Scientist: How can a nanobody grip a site where small hydrophobic patches lie among charged side chains and loop backbone? The target is a probable 8-oxo-dGTPase, a MutT-like NUDIX hydrolase from Bacteroidota.

Target: MPKQEISITTDAVIFSTLSNTDYVLLIQRKNDPFKDEWALPGGFLETDETFETGAKRELKEETGLDVKALKQIGVFGAIGRDPRGRTISIAFVGTISSTPKVEAADDAKNAKWWPLNNLPNLAFDHSEIIAKALKAL

Starting nanobody: QVQLVESGGGLVQPGRSLRLSCAASGYTFRSMALAWYRQAPGKQRELVASIYTSGDTDYADSVKGRFTISRDNGKNTVYLQMNSLKPEDTAVYYCNVLLTNYWGQGTQVTVSS

Colleague: It must replace the water around polar groups while fitting the nonpolar surface. All structures and outcomes here are computed, and binding has not been measured. Numbering runs sequentially along each chain, without an antibody scheme.

Scientist: What does L99F do in the binder's CDR3?

Colleague: It is predicted to impair binding. Leucine rests against the target's helical I130 and A131, whereas the mutant has no reliable pose, perhaps because the ring fits poorly. The parent, meaning the best design so far, stays unchanged.

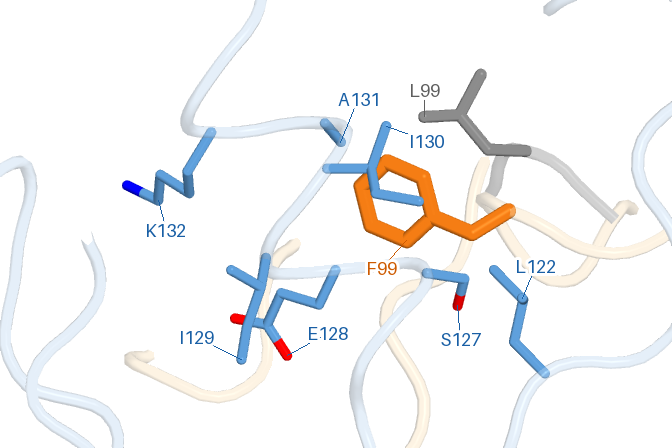
L99F laid onto the parent's pose, with the old side chain gray, the new one orange, and target residues including I130 and A131 blue. Only one of the repeated predictions is pictured each time, with dashes for its possible hydrogen bonds; the description keeps to bonds found in a majority of the models.

Scientist: And N101T, in the same loop?

Colleague: Binding is predicted to improve, so this becomes the parent. Asparagine has no steady partner, while threonine packs against target N121 and hydrogen-bonds to it through both backbone and side chain. That apparently outweighs binder Y27 losing contact with target F34.

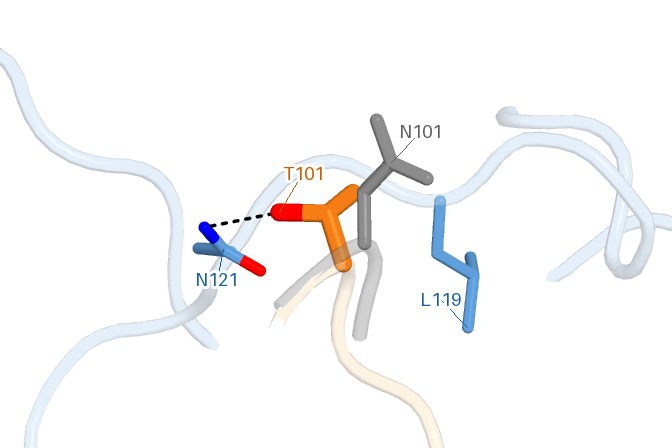
N101T with target L119 and N121.

Scientist: What about S31A in CDR1?

Colleague: It improves predicted binding and is carried forward. Serine makes no steady contact in this parent, and alanine only grazes the target's A78 to R81 stretch, D125 and E128. Shedding an unpaired hydroxyl may help, but the contacts don't settle it.

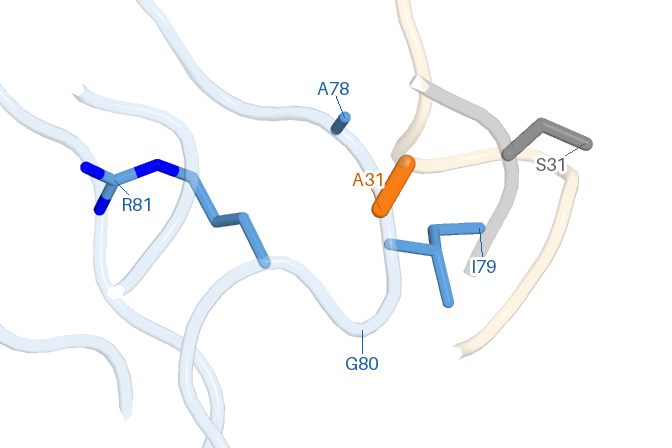
S31A with target A78, I79, G80 and R81.

Scientist: How does L98F in CDR3 fare?

Colleague: It is predicted to impair binding severely. L98 lies against target A131 while its backbone hydrogen-bonds to target S127. The mutant cannot be placed with confidence, suggesting little room for a ring.

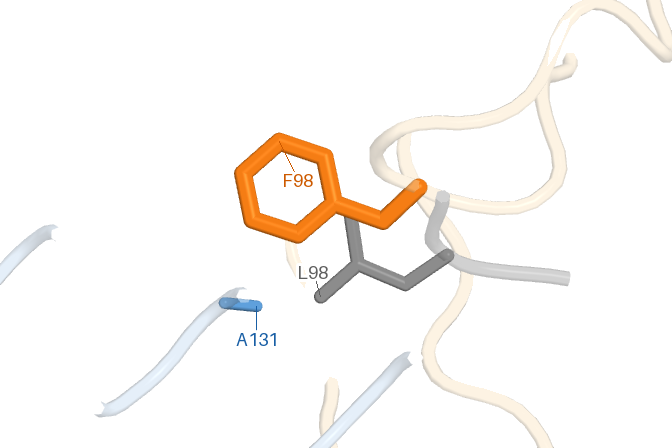
L98F with target A131.

Scientist: What about Y52L/L99F, spanning CDR2 and CDR3?

Colleague: Predicted binding suffers greatly. In the parent, Y52 covers target E128 and K132, and L99 meets I130 and A131. Both supports on the helix change together, and no dependable pose remains.

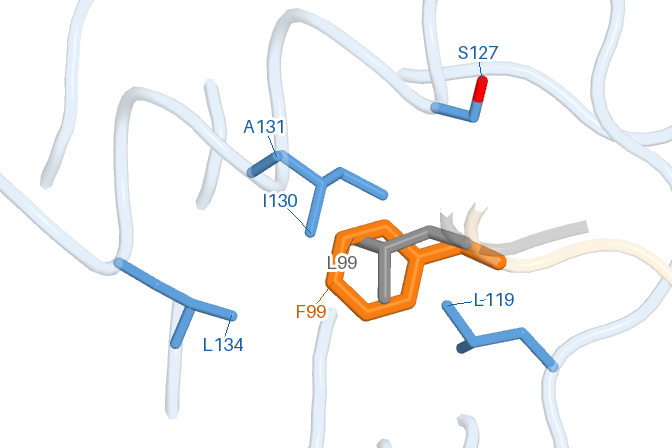
L99F from Y52L/L99F, with target residues including I130, A131 and L134.

Scientist: And D58T/Y102N, in those same loops?

Colleague: The pair is predicted to impair binding sharply. D58 forms a salt bridge with target K135, and Y102 leans on target N121. The mutant's placement is uncertain, which could reflect the missing charge, the missing ring or both.

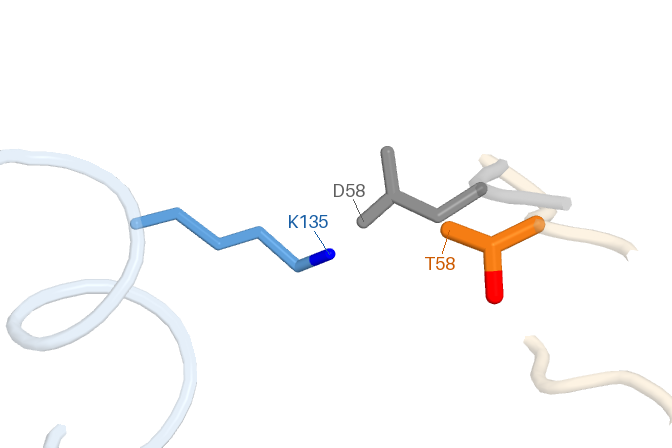
D58T with target K135.

Scientist: What happens with R30S/Y52F?

Colleague: This is predicted to improve binding and becomes the parent. In CDR1, R30 only brushes target A78 and I79, whereas serine hydrogen-bonds to the I79 backbone. F52 keeps tyrosine's contacts with target E128 and K132 and adds A131 and K135, while binder A31 now packs against target R81. Either mutation could supply the gain.

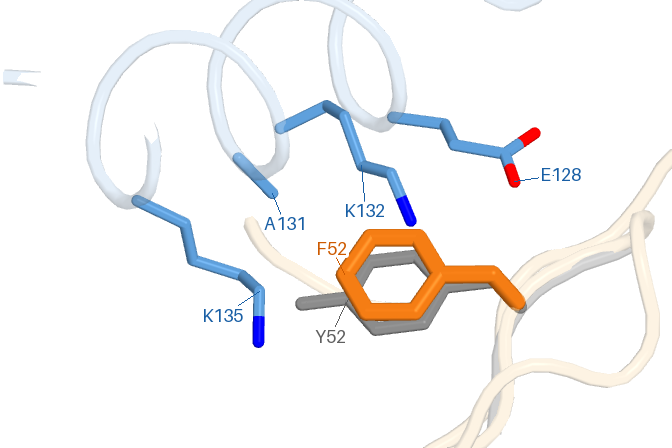
Y52F with target E128, A131, K132 and K135.

Scientist: How about Y27W/L98E?

Colleague: A large loss of binding is predicted, with no trustworthy pose. Y27 in CDR1 only skims target G80, R81 and F124, while L98 sits against A131. Burying a carboxylate there could be costly, though tryptophan's bulk may also matter.

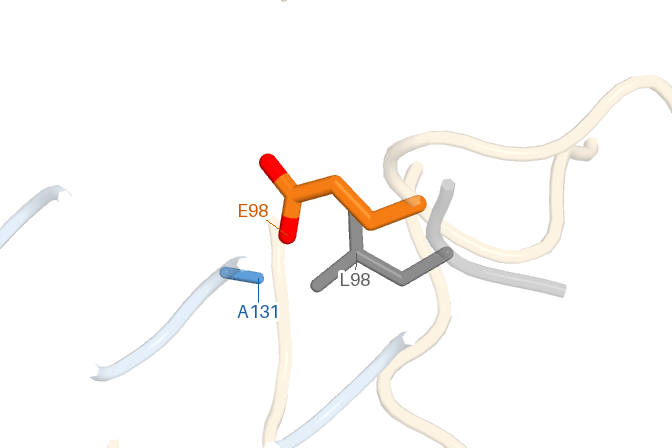
L98E with target A131.

Scientist: And S30W/Y102L?

Colleague: That is predicted to impair binding heavily. It removes the hydroxyl that bonds to target I79 and the ring that rests on target N121. Without a reliable pose, the effects cannot be separated.

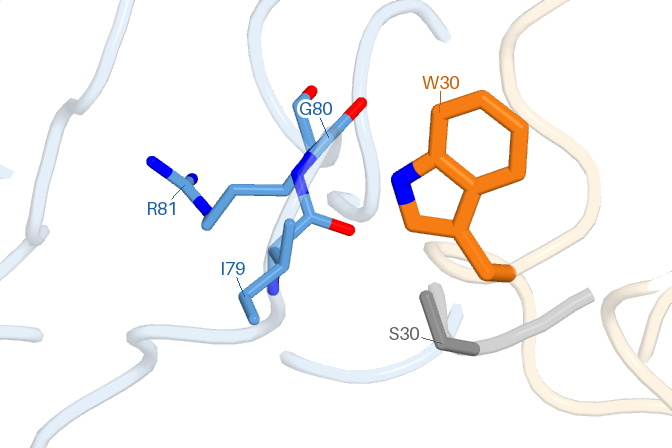
S30W with target I79, G80 and R81.

Scientist: What does T53Y/Y102T do?

Colleague: It strongly impairs predicted binding, and the pose shifts. In CDR2, Y53 gains a hydrogen bond to the target's I79 backbone but loses threonine's side-chain bond to E128, while T102 hardly reaches target N121. Binder L99 and T100 find target L119, and L99 also meets L134. However, binder S30 lets go of I79, and L98 leaves S127 and A131. The new contacts apparently cannot replace the old.

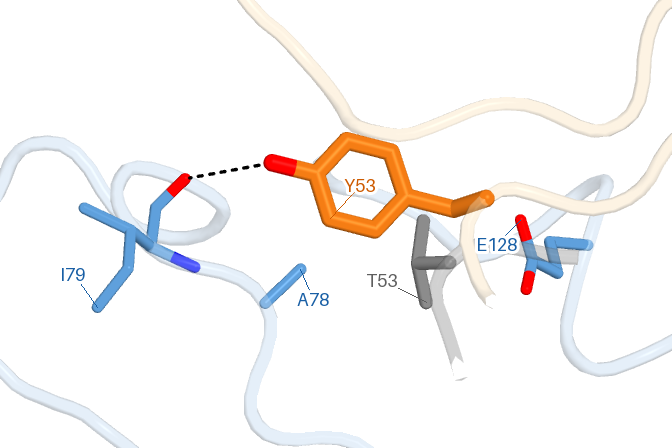
T53Y with target A78, I79 and E128.

Scientist: What about L99Y/T100S?

Colleague: Binding is predicted to be much weaker. Tyrosine keeps target A131 and reaches L119, S127 and L134, but gives up I130, and binder F52 loses target K135. Position 100 makes only glancing contact either way. The ring may disturb how the nanobody sits on the helix, though serine's effect isn't isolated.

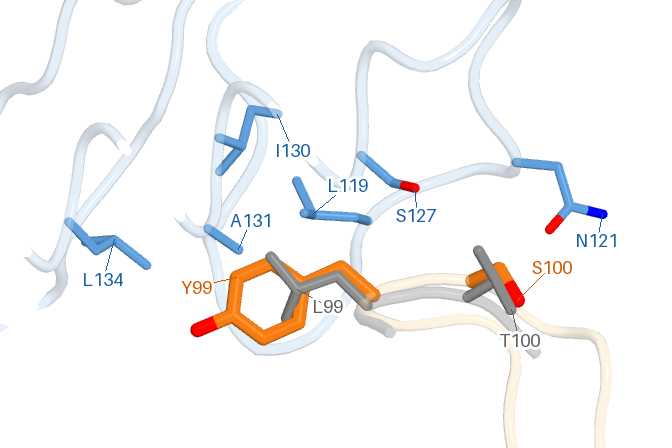
L99Y/T100S with target L119, N121, S127, I130, A131 and L134.

Scientist: And T101N/Y102K?

Colleague: The pair is predicted to impair binding greatly. T101 hydrogen-bonds to target N121 and both parent residues pack against it, while their replacements scarcely touch it. This agrees with the earlier gain from N101T, although lysine may add to the loss.

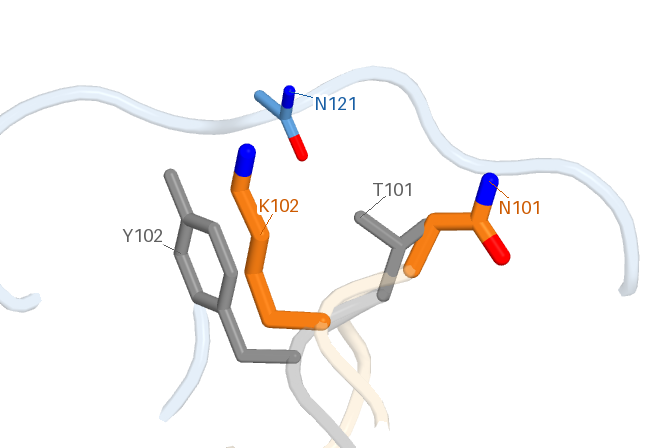
T101N/Y102K with target N121.

Scientist: How does D58Q fare?

Colleague: Predicted binding falls steeply. Glutamine still touches target K135 but cannot form aspartate's salt bridge, and binder F52 loses that lysine too. The charge may hold K135 where the ring can reach it.

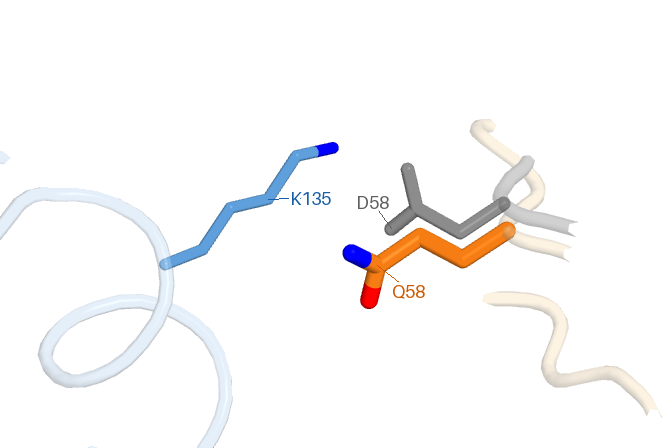
D58Q with target K135.

Scientist: What does L99F do on the current parent?

Colleague: Here it is predicted to impair binding severely. Leucine's fit against target I130 and A131 again gives way to an unresolved pose, so the intervening mutations don't seem to accommodate the ring.

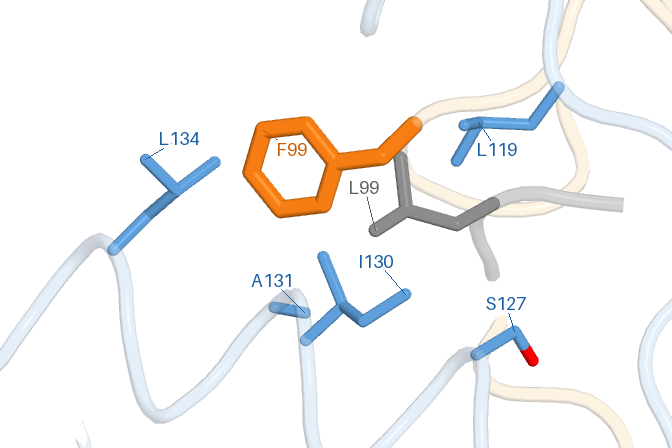
L99F with target L119, S127, I130, A131 and L134.

Scientist: And Y27L/T101M?

Colleague: The prediction is far weaker binding, with no settled pose. Y27 has only light contacts to lose, whereas methionine lacks the hydroxyl that T101 offers target N121. That is a plausible cause, but neither mutation appears alone.

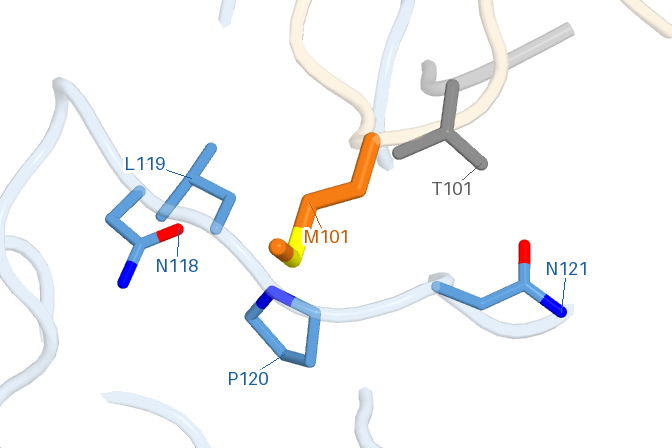
T101M with target N118, L119, P120 and N121.

Scientist: What about T28P/T53S?

Colleague: It is predicted to improve binding, and both mutations are kept. In CDR1, proline packs against target G80, which threonine only brushes. S53 retains the hydrogen bonds to target E128 while giving up packing against A78 and E128. Binder Y27 now rests on target F124 and hydrogen-bonds to the D125 backbone. Proline may steady the loop, but the credit belongs to the pair.

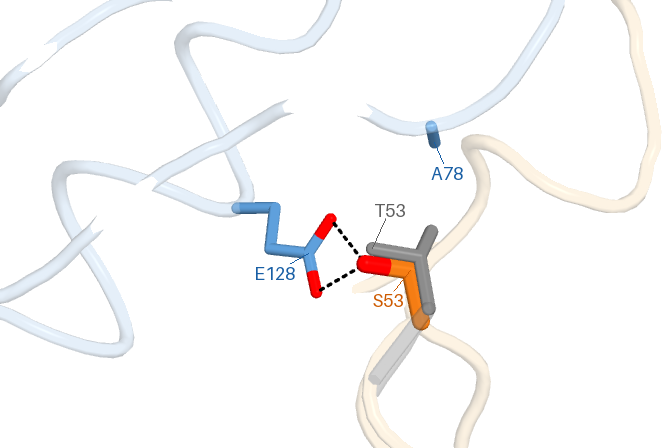
T53S with target A78 and E128.

Scientist: And D58G?

Colleague: It impairs predicted binding. Glycine loses both the salt bridge and the packing with target K135. The contacts don't explain why the penalty is milder than glutamine's on the previous parent.

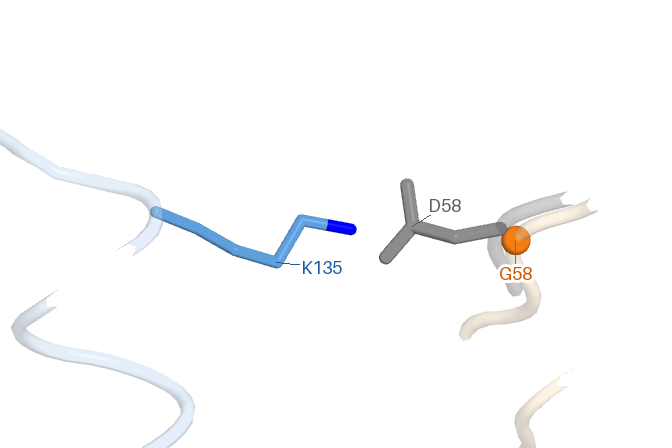
D58G with target K135.

Scientist: Which design comes out best overall?

Colleague: The one carrying T28P/R30S/S31A/Y52F/T53S/N101T. It is predicted to bind far better than the start, with a confidently modelled interface.

Final nanobody: QVQLVESGGGLVQPGRSLRLSCAASGYPFSAMALAWYRQAPGKQRELVASIFSSGDTDYADSVKGRFTISRDNGKNTVYLQMNSLKPEDTAVYYCNVLLTTYWGQGTQVTVSS

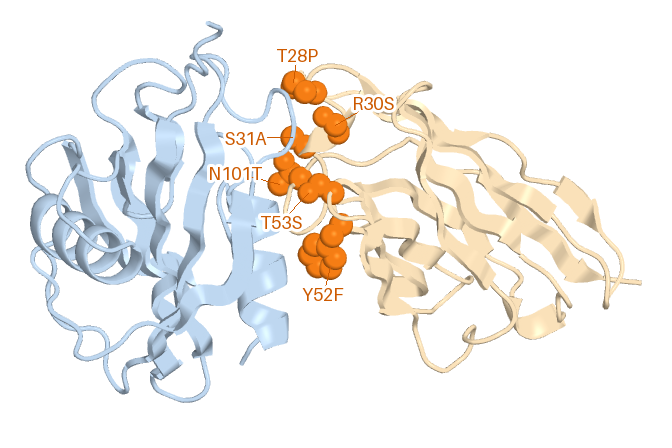
The final complex, with the target pale blue, the binder pale orange and side chains that differ from the start as orange spheres.

Scientist: So what does this target want from a binder?

Colleague: Along the target helix, the predictions favor leucines at binder positions 98 and 99, near S127, I130 and A131, and a phenyl ring at 52 spanning E128 to K135. They also favor a small hydroxyl residue at 53 for target E128 and aspartate at 58 for K135. Binder D56 pairs with target K132, though it is never varied.

At the target loops, they favor binder T101 and Y102 against N121, and a CDR1 with Y27, P28, S30 and A31, offering close packing and hydroxyls for exposed backbone. Several of these preferences rest only on paired mutations. The changes to avoid, by these predictions, are aromatic rings at 98 or 99, loss of the negative charge at 58, and replacements that give up the contacts with target N121.